The target is EthD, an ethyl tert-butyl ether degradation protein from Hirsutella, and the binder is an antibody Fv.

Target sequence: MPAIVMITYARSPDLQFNHSHYYSTHMPLCNQKWAKYGFQSWDVVEMTEDSPYALMCVMRWTSMEAYQKAMQEEGAEIMADIKNFTNVRPVALKGTVKEQWSAGK

Starting design: VH: EVQLVESGGGLVQPGGSLRLSCATSGYTFTDHGVHWMRQAPGKGLEWVAGIIPSSGKKSHNQRFMDRFTISVDKSTSTAYMQMNSLRAEDTAVYYCARLTISFRVFPTFILDVWGQGTLVTVSS VL: DIQMTQSPSSLSASVGDRVTITCRASQDVMDFLNWYQQKPGKAPKLLIYYADSLQSGVPSRFSGSGSGTDYTLTISSLQPEDFATYYCQQSYDYPYTFGQGTKVEIK

Here is the predicted structure of the unmutated complex.
């Protein structure tokens, strides 16, 4: 069953976030390392001002097991890059898609 | 029950070699890392090396890399550490541990199950 | 390498005391900070991971806090079985490194 993993970055008065590094280095590193593990897509979402989160990355995986395997096998280098773009402790939210609908095709 | 059991420790002279074994059971060997730590008598813990059994990808503490080599045998679910050119300062209890990833809050690597250790004594 | 410095190196305490152990990293470890307990002659046991998450089976009197370079392990009411040596460990980047340990002794 498909899985969605959301990586969240909370707002705080001292939040630092390097968007250029995130888009040009961190996310391409994820693409490179996780391509063979059922990593399907991601969206980086700039959250509205009323959200407790400043930014969220929504990742889509072929399964929860695929995500867990990718993190186990290749996650260390990706996690070691976090301080290069933020001073905020990330939180991961994850789940299995139970129902879905799409407008169009 | 998840278990890791070290063996191969003993008394060896300076300049000698030993091969340590870490026999694992109770889990899927290729789903987790295997890491080696050591602890000299009366001293703290030191990370030595780790390996991902499925890919063979290794990580080494640079201060040991030229003398200590880690490997796995997937068919027996066993990790090894070959220790060469041993010195008196290598005298320690050597632990193997399972490196796993917790997904509870955010993915993080933890040494969640340790063996009981095997003593290596390097002495004339 | 990321160096981890614990304080104090040892302490004496009585059953029921609140005990606080600190761990300082030489650089930001982004909360990839674990705490282990080791009793004499035994292997270390994981207590806390990701700075403040309690490992399964660990009593709730153990808690972790901190961020950046400064982290704390707290035992809210010390029990007889808690006399041990405690180690922090960063898992942010290789090589993984441990603090030098804090020995908690009965007074």
């Amino acid at each position: 069953m498909p899985a969605i993993v959301m990586i969240t970055y909370a707002r705080s008065p001292d939040l630092q976030f390097n968007h250029s590094h995130y888009y040009s280095t961190h996310m391409p590193l994820c693409n490179q390392k996780w391509a063979k593990y059922g990593f399907q897509s991601w969206d980086v979402v700039e959250m509205t001002e009323d959200s407790p989160y400043a930014l969220m990355c929504v990742m889509r995986w072929t399964s929860m097991e695929a995500y867990q395997k990718a993190m186990q096998e290749e996650g260390a280098e990706i996690m070691a890059d976090i301080k290069n773009f933020t001073n905020v402790r990330p939180v991961a939210l994850k789940g299995t898609v139970k129902e879905q609908w799409s407008a169009g095709k | 029950e998840v278990q890791l059991v070290e063996s191969g420790g003993g008394l060896v002279q300076p300049g000698g070699s030993l091969r340590l074994s870490c026999a694992t059971s109770g889990y899927t060997f290729t789903d987790h890392g295997v890491h080696w730590m050591r602890q000299a008598p009366g001293k703290g813990l030191e990370w030595v090396a780790g390996i991902i059994p499925s890919s063979g990808k290794k990580s080494h503490n640079q201060r040991f890399m030229d003398r200590f080599t880690i490997s796995v045998d997937k068919s027996t679910s066993t990790a090894y550490m070959q220790m060469n050119s041993l010195r008196a300062e290598d005298t320690a209890v050597y632990y193997c541990a399972r490196l796993t990833i917790s997904f509870r809050v955010f993915p993080t690597f933890i040494l969640d199950v340790w063996g009981q250790g095997t003593l290596v004594t390097v002495s004339s | 390498d990321i160096q981890m410095t614990q304080s104090p190196s040892s302490l004496s305490a009585s059953v029921g005391d609140r005990v606080t152990i600190t761990c300082r990293a030489s650089q930001d470890v982004m909360d990839f900070l674990n705490w282990y307990q080791q009793k004499p002659g035994k292997a270390p046991k994981l207590l806390i991971y990701y700075a403040d998450s309690l490992q399964s089976g660990v009593p709730s009197r153990f808690s972790g806090s901190g961020s950046g370079t400064d982290y704390t392990l707290t035992i809210s009411s010390l029990q007889p079985e808690d006399f041990a040596t405690y180690y922090c460990q960063q898992s942010y980047d290789y090589p993984y490194t441990f603090g030098q340990g804090t020995k908690v002794e009965i007074k």

The site spans a helical stretch of the target from Y67 to K83, a loop from T86 to P90, and strand residues including I7, V91, A92 and K94. Numbering runs sequentially along each chain shown. Antibody residues are marked heavy or light, and unmarked residues belong to the target. Every structure and every effect on binding here is a computed prediction, not a measurement.

Problem: Should we expect M to T at light position 30 to leave binding intact, or change it?

Solution: Change it, and the prediction is far worse. Light M30, in CDR-L1, rests against the target's I82, K83, T86 and N87. Threonine only grazes I82, K83 and V88, and light Q27 loses its hydrogen bond to K83. The short, branched side chain probably lacks methionine's reach. The starting design remains the running best.

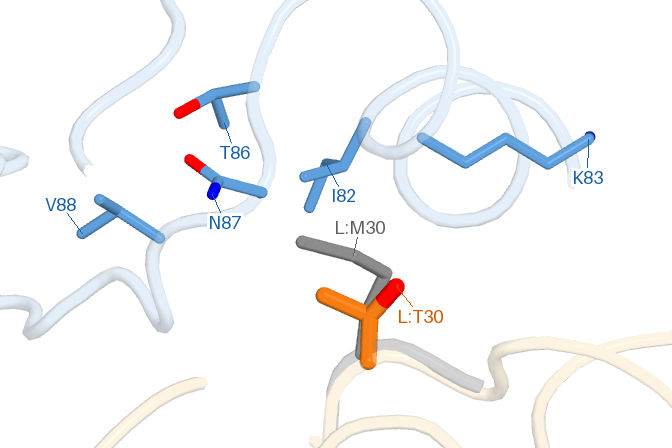
M to T at light position 30 near I82, K83, T86 and N87, with the old side chain gray, the new one orange and target residues blue. Each close-up shows one of several predicted models, with close polar atoms joined by dashes; the text goes by what most predictions agree on, which may be fewer bonds.

Problem: Does F to Y at heavy position 103 weaken the interaction?

Solution: No, the predicted interaction tightens. Both rings at this CDR-H3 position lie against Y67, Q68, M71 and K94. A backbone hydrogen bond to K94 disappears, as does heavy F109's contact with M79, but new hydrogen bonds join heavy S54 to K69, heavy S55 to E73, and light Y92 to the I82 backbone. Tyrosine's hydroxyl may suit this partly polar patch. This candidate becomes the running best.

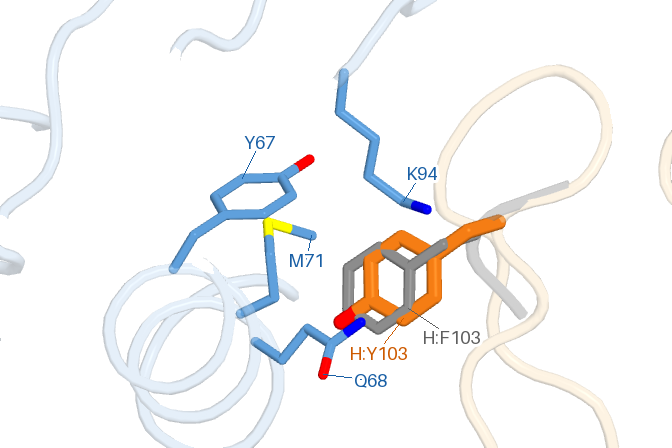
F to Y at heavy position 103, with Y67, Q68, M71 and K94.

Problem: What do H to Y at heavy position 32 and S to K at light position 53 do to affinity?

Solution: Nothing meaningful; predicted affinity holds steady. Either ring at heavy 32 only brushes Q72, and light 53 goes from grazing R89 to having no lasting contact. Both seem too peripheral to matter much, and neither mutation is kept.

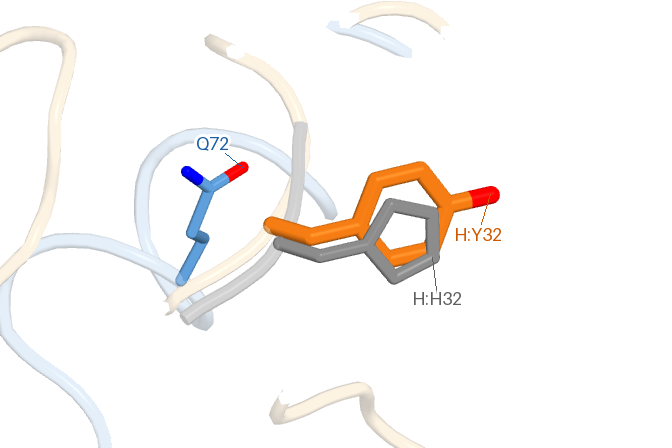
H to Y at heavy position 32, beside Q72.

Problem: Is the effect of T to S at heavy position 30, F to H at heavy position 106 and Y to D at light position 50 positive, negative, or null?

Solution: Strongly negative in the prediction, so all are dropped. Heavy F106 nestles among I7, M79, I82, P90, V91 and A92, whereas the more polar histidine lies only against R89 and P90. Light D50 gains a salt bridge to R89 but loses hydrogen bonds to R89 and P90. Heavy 30 skims K69 either way. Vacating the hydrophobic pocket is a plausible cause, though the mutations are not tested separately.

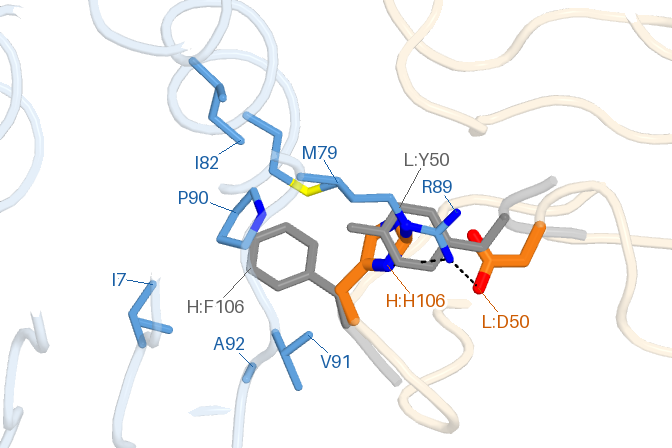
F to H at heavy position 106 and Y to D at light position 50, with I7, M79, I82 and R89 through A92.

Problem: Is the candidate with D to N at light position 93 going to bind worse?

Solution: No, it is predicted to bind about equally. Light D93, in CDR-L3, leans on A80, and asparagine touches it more lightly. The aspartate has no salt bridge here, which may explain why its charge is dispensable. The running best stays.

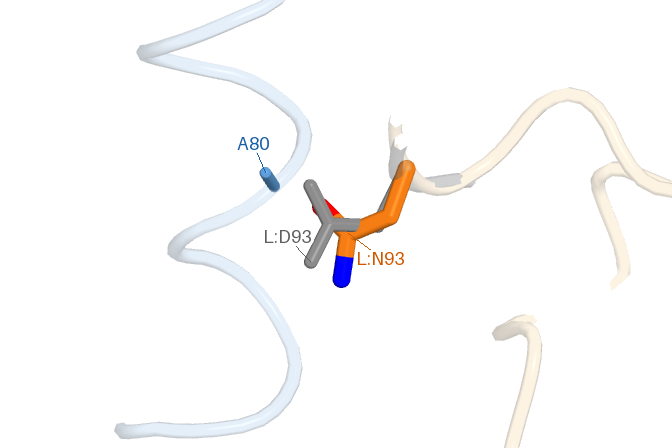
D to N at light position 93, beside A80.

Problem: Should we expect V to F at heavy position 105, Q to D at light position 27 and D to W at light position 52 to change binding?

Solution: No, they leave predicted binding intact. Heavy 105 bonds to A92 backbone to backbone, which phenylalanine also manages. Light 27 trades a hydrogen bond to K83 for a salt bridge, while light 52 gives up its salt bridge to R89. Gains and losses may cancel, and nothing is carried forward.

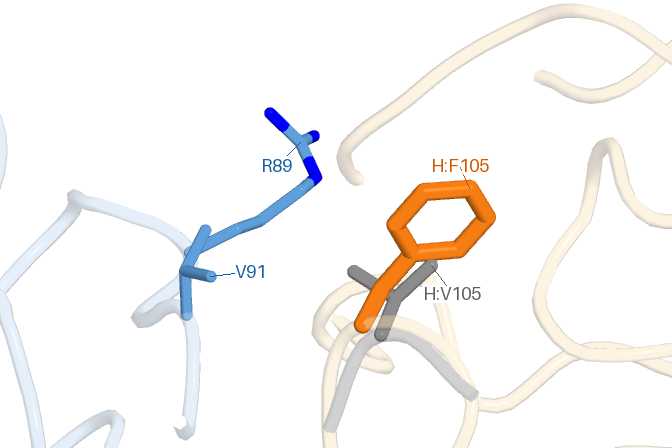
V to F at heavy position 105, near R89 and V91.

Problem: Does I to L at heavy position 101 weaken the interaction?

Solution: Yes, it weakens the modelled interaction, and isoleucine stays. Both side chains sit against M71 and Q72. Elsewhere, heavy F109 shifts from G75 to M79, light Y92 loses its hydrogen bond to I82, and heavy D31 gains one to Q72. Different branching may nudge the loop, but the contacts offer no clear explanation.

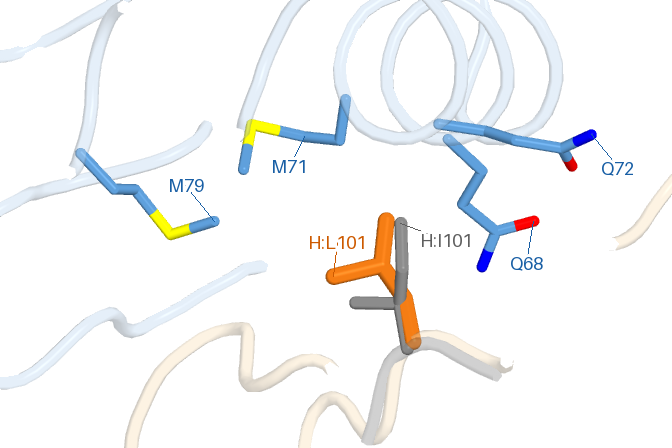
I to L at heavy position 101, with Q68, M71, Q72 and M79.

Problem: What do V to P at heavy position 105 and D to G at light position 31 do to affinity?

Solution: They raise predicted affinity. Proline keeps the backbone hydrogen bond to A92 and may stiffen CDR-H3 in a useful shape. Glycine surrenders light D31's packing and salt bridge with R89, so the contacts alone do not explain the gain, and neither mutation can claim it. Both enter the running best.

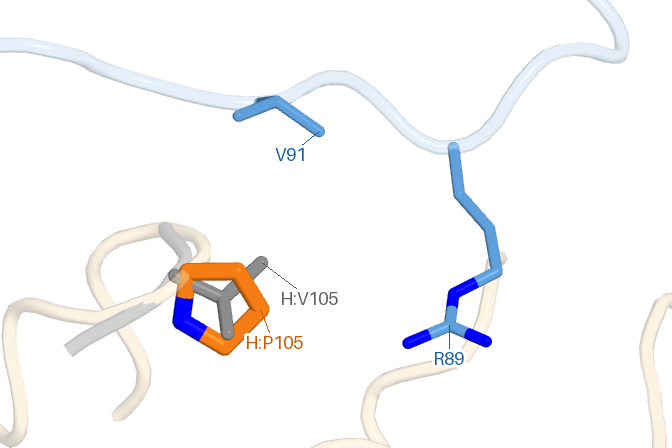
V to P at heavy position 105, near R89 and V91.

Problem: Is the effect of Y to F at heavy position 103 positive, negative, or null?

Solution: Negative, as computed. Phenylalanine still meets Y67, Q68, M71 and K94, although heavy F109 loses touch with G75. This reversal removes only the hydroxyl, supporting the idea that a polar tip helps the ring here. Tyrosine stays.

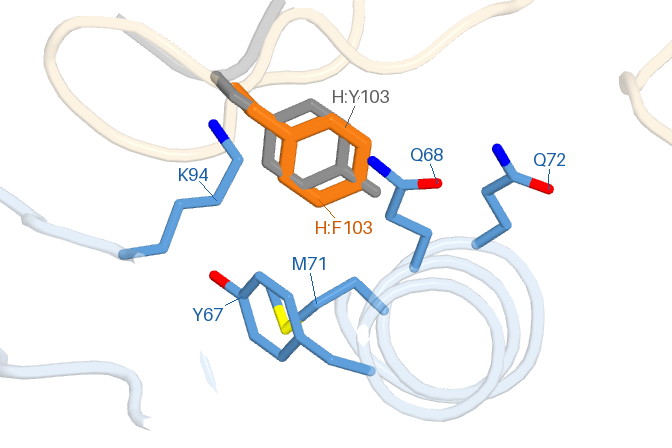
Y to F at heavy position 103, with Y67, Q68, M71 and K94.

Problem: Is the candidate with only H to Y at heavy position 32 going to bind worse?

Solution: No, about equally, according to the prediction. This CDR-H1 residue hardly reaches Q72 before or after, so the larger ring apparently finds nothing more to hold. The running best keeps histidine.

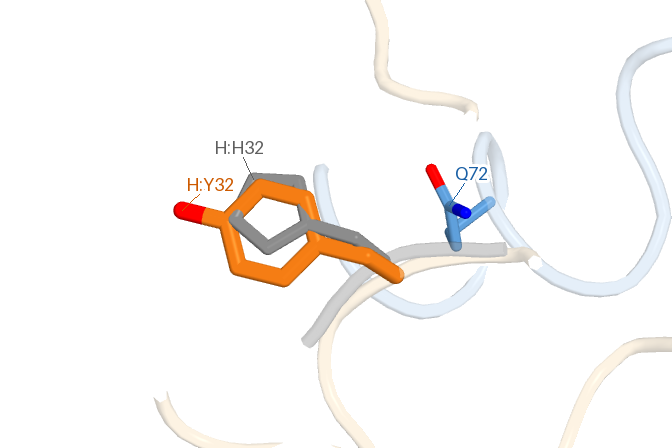
H to Y at heavy position 32, next to Q72.

Problem: Should we expect I to V at heavy position 52 and P to V at heavy position 105 to leave binding intact, or change it?

Solution: Leave it intact, the prediction says. The smaller heavy V52 still rests on E73, and heavy V105 preserves the backbone bond to A92. That cautions against crediting proline alone for the earlier gain. The running best is unchanged.

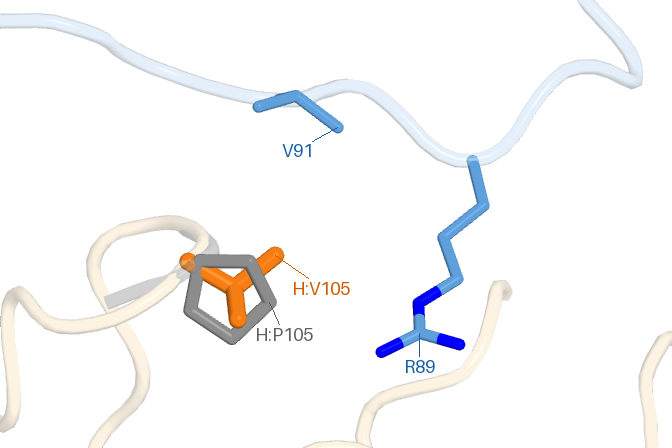
P to V at heavy position 105, near R89 and V91.

Problem: Do S to I at heavy position 55 and Y to M at light position 50 weaken the interaction?

Solution: No, the predicted interaction is essentially unaffected. Heavy 55 exchanges a hydrogen bond to E73 for packing against it. Light M50 loses tyrosine's bond to the P90 backbone but retains the packing and backbone hydrogen bond with R89, suggesting that a long, uncharged side chain can stand in for the ring. Neither mutation is kept.

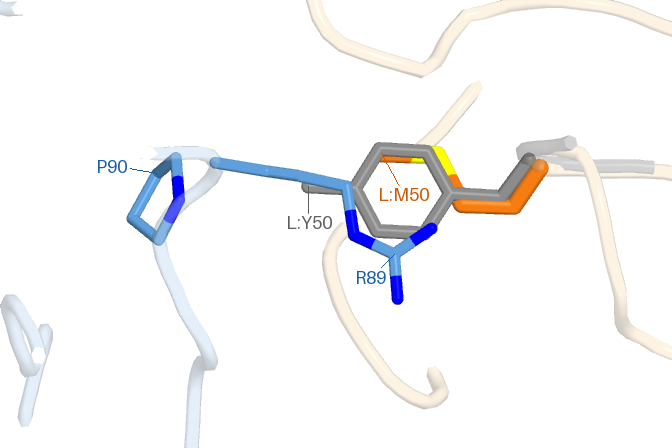
Y to M at light position 50, with R89 and P90.

Problem: What do Y to F at heavy position 103 and Y to R at light position 92 do to affinity?

Solution: They lower predicted affinity and are discarded. Heavy F103 no longer contacts K94. Light Y92 hydrogen bonds to the backbone of A80, I82 and K83; arginine loses those bonds and brings a positive charge close to K83, though light D93 gains a salt bridge there. Repulsion may contribute, but the heavy mutation is already unfavorable alone.

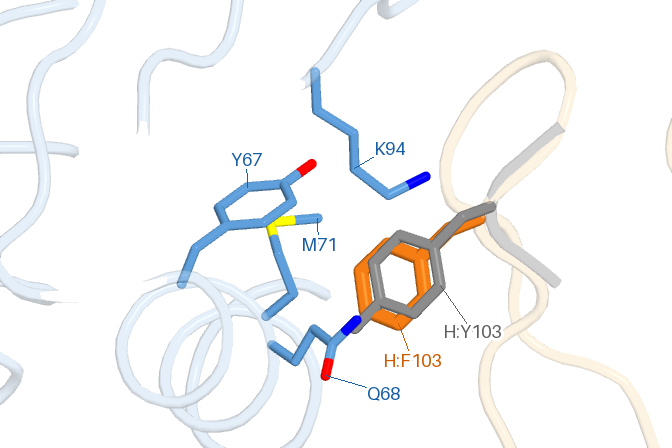
Y to F at heavy position 103, beside Y67, Q68, M71 and K94.

Problem: Is the effect of I to V at heavy position 52, R to V at heavy position 104 and S to K at light position 53 positive, negative, or null?

Solution: Positive for predicted affinity, and all three join the running best. Heavy 52 stays against E73, while heavy 104 and light 53 have no stable target contact before or after. Around them, heavy S55 and light D28 gain backbone hydrogen bonds to E73 and K83 respectively, and light Y94 meets A76. Other contacts vanish, including heavy S54's bond to E73. The benefit may be indirect and cannot be assigned to one mutation.

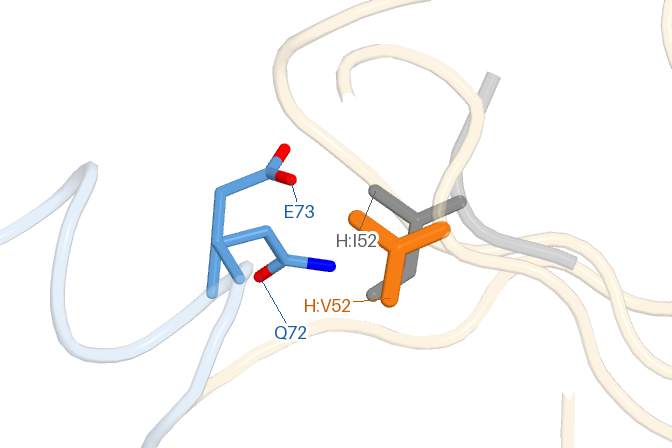
I to V at heavy position 52, with Q72 and E73.

Problem: Is the candidate with D to K at heavy position 31, Y to S at heavy position 103 and P to Q at heavy position 105 going to bind worse?

Solution: Yes, far worse in the prediction. Serine abandons the ring's contacts with Y67, Q68 and M71 and scarcely reaches K94. Heavy Q105 lies against V91 but loses the backbone bond to A92, while heavy 31 only grazes Q72 either way. The two CDR-H3 mutations are the likeliest causes, and the running best stands.

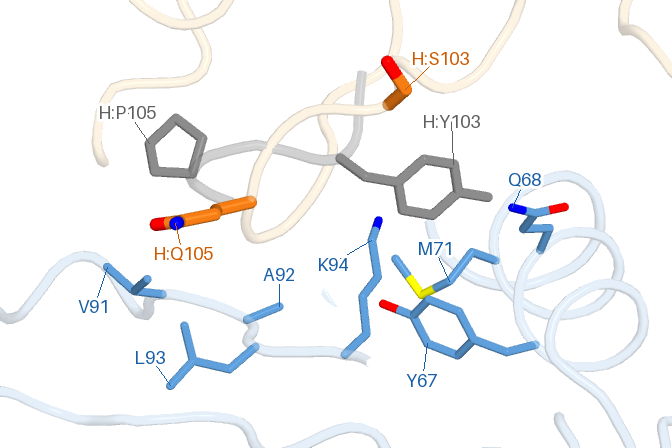
Y to S at heavy position 103 and P to Q at heavy position 105, with Y67, Q68, M71 and V91 through K94.

Problem: Should we expect Y to D at light position 50 and A to Q at light position 51 to leave binding intact, or change it?

Solution: Change it for the worse, as modelled. Aspartate replaces tyrosine's packing and backbone hydrogen bond at R89 with a salt bridge, and light 51 loses its faint contact there. Light Q27 and light D28 also lose their bonds to K83. Pairing charges seems a poor substitute for covering the arginine, and neither mutation is kept.

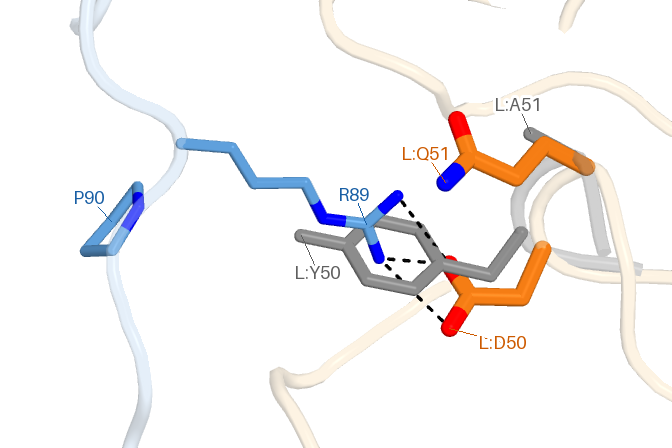
Y to D at light position 50 and A to Q at light position 51, with R89 and P90.

Problem: Do V to R at heavy position 52 and Y to I at light position 92 weaken the interaction?

Solution: No, the computed interaction is about the same. Heavy R52 rests on E73 as valine does, without forming a salt bridge. Light I92 stays against K83 but loses tyrosine's A80 packing and its hydrogen bonds to the target backbone. A new salt bridge between light D93 and K83 may compensate. The running best is retained.

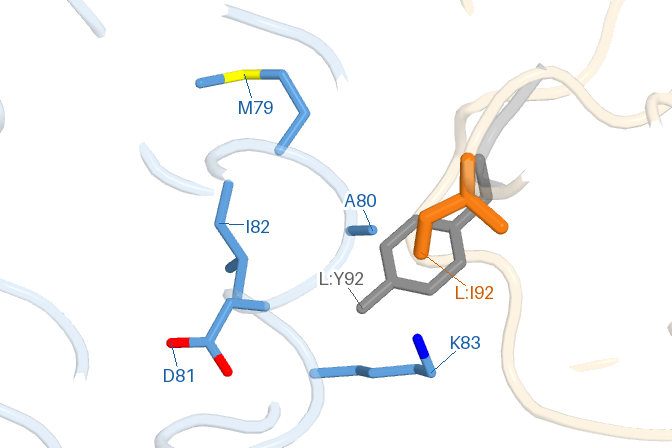
Y to I at light position 92, with M79 through K83.

The overall best design carries I to V at heavy position 52, F to Y at heavy 103, R to V at heavy 104, V to P at heavy 105, D to G at light 31 and S to K at light 53. It is predicted to bind far better than the start, with a confidently modelled interface.

Final design: VH: EVQLVESGGGLVQPGGSLRLSCATSGYTFTDHGVHWMRQAPGKGLEWVAGIVPSSGKKSHNQRFMDRFTISVDKSTSTAYMQMNSLRAEDTAVYYCARLTISYVPFPTFILDVWGQGTLVTVSS VL: DIQMTQSPSSLSASVGDRVTITCRASQDVMGFLNWYQQKPGKAPKLLIYYADKLQSGVPSRFSGSGSGTDYTLTISSLQPEDFATYYCQQSYDYPYTFGQGTKVEIK

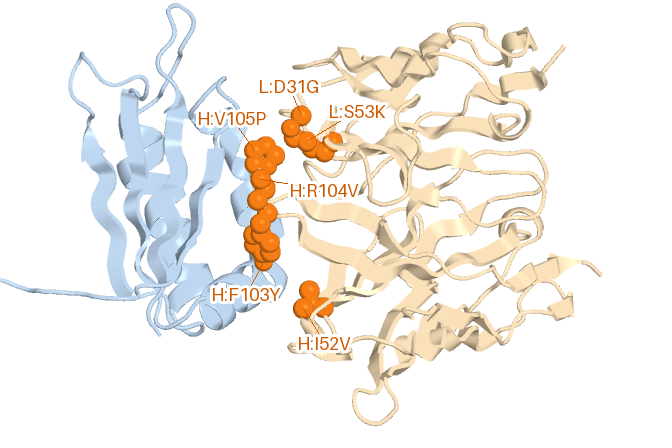
The final complex, with the target pale blue, the binder pale orange and side chains that differ from the start as orange spheres.

The predictions favor a binder anchored by CDR-H3. Heavy 103 does best with tyrosine against Y67, Q68, M71 and K94, and heavy 101 prefers isoleucine to leucine beside M71 and Q72. Heavy F106 appears to supply the hydrophobic ring for the pocket around I7, M79 and I82. Heavy 105 accommodates valine, proline or phenylalanine, each preserving the backbone bond to A92.

On the light chain, they favor methionine's reach at position 30, near K83 and N87, and a substantial uncharged side chain at position 50 against R89. Light Y92 bonds to the target backbone, though a candidate with isoleucine there holds steady. Heavy 32, heavy 52 and light 93 look tolerant.

The predictions argue against threonine at light 30 and, on the less certain evidence of combined mutations, against serine at heavy 103, histidine at heavy 106 and aspartate at light 50. Across this site, they tend to reward close packing more reliably than an added salt bridge.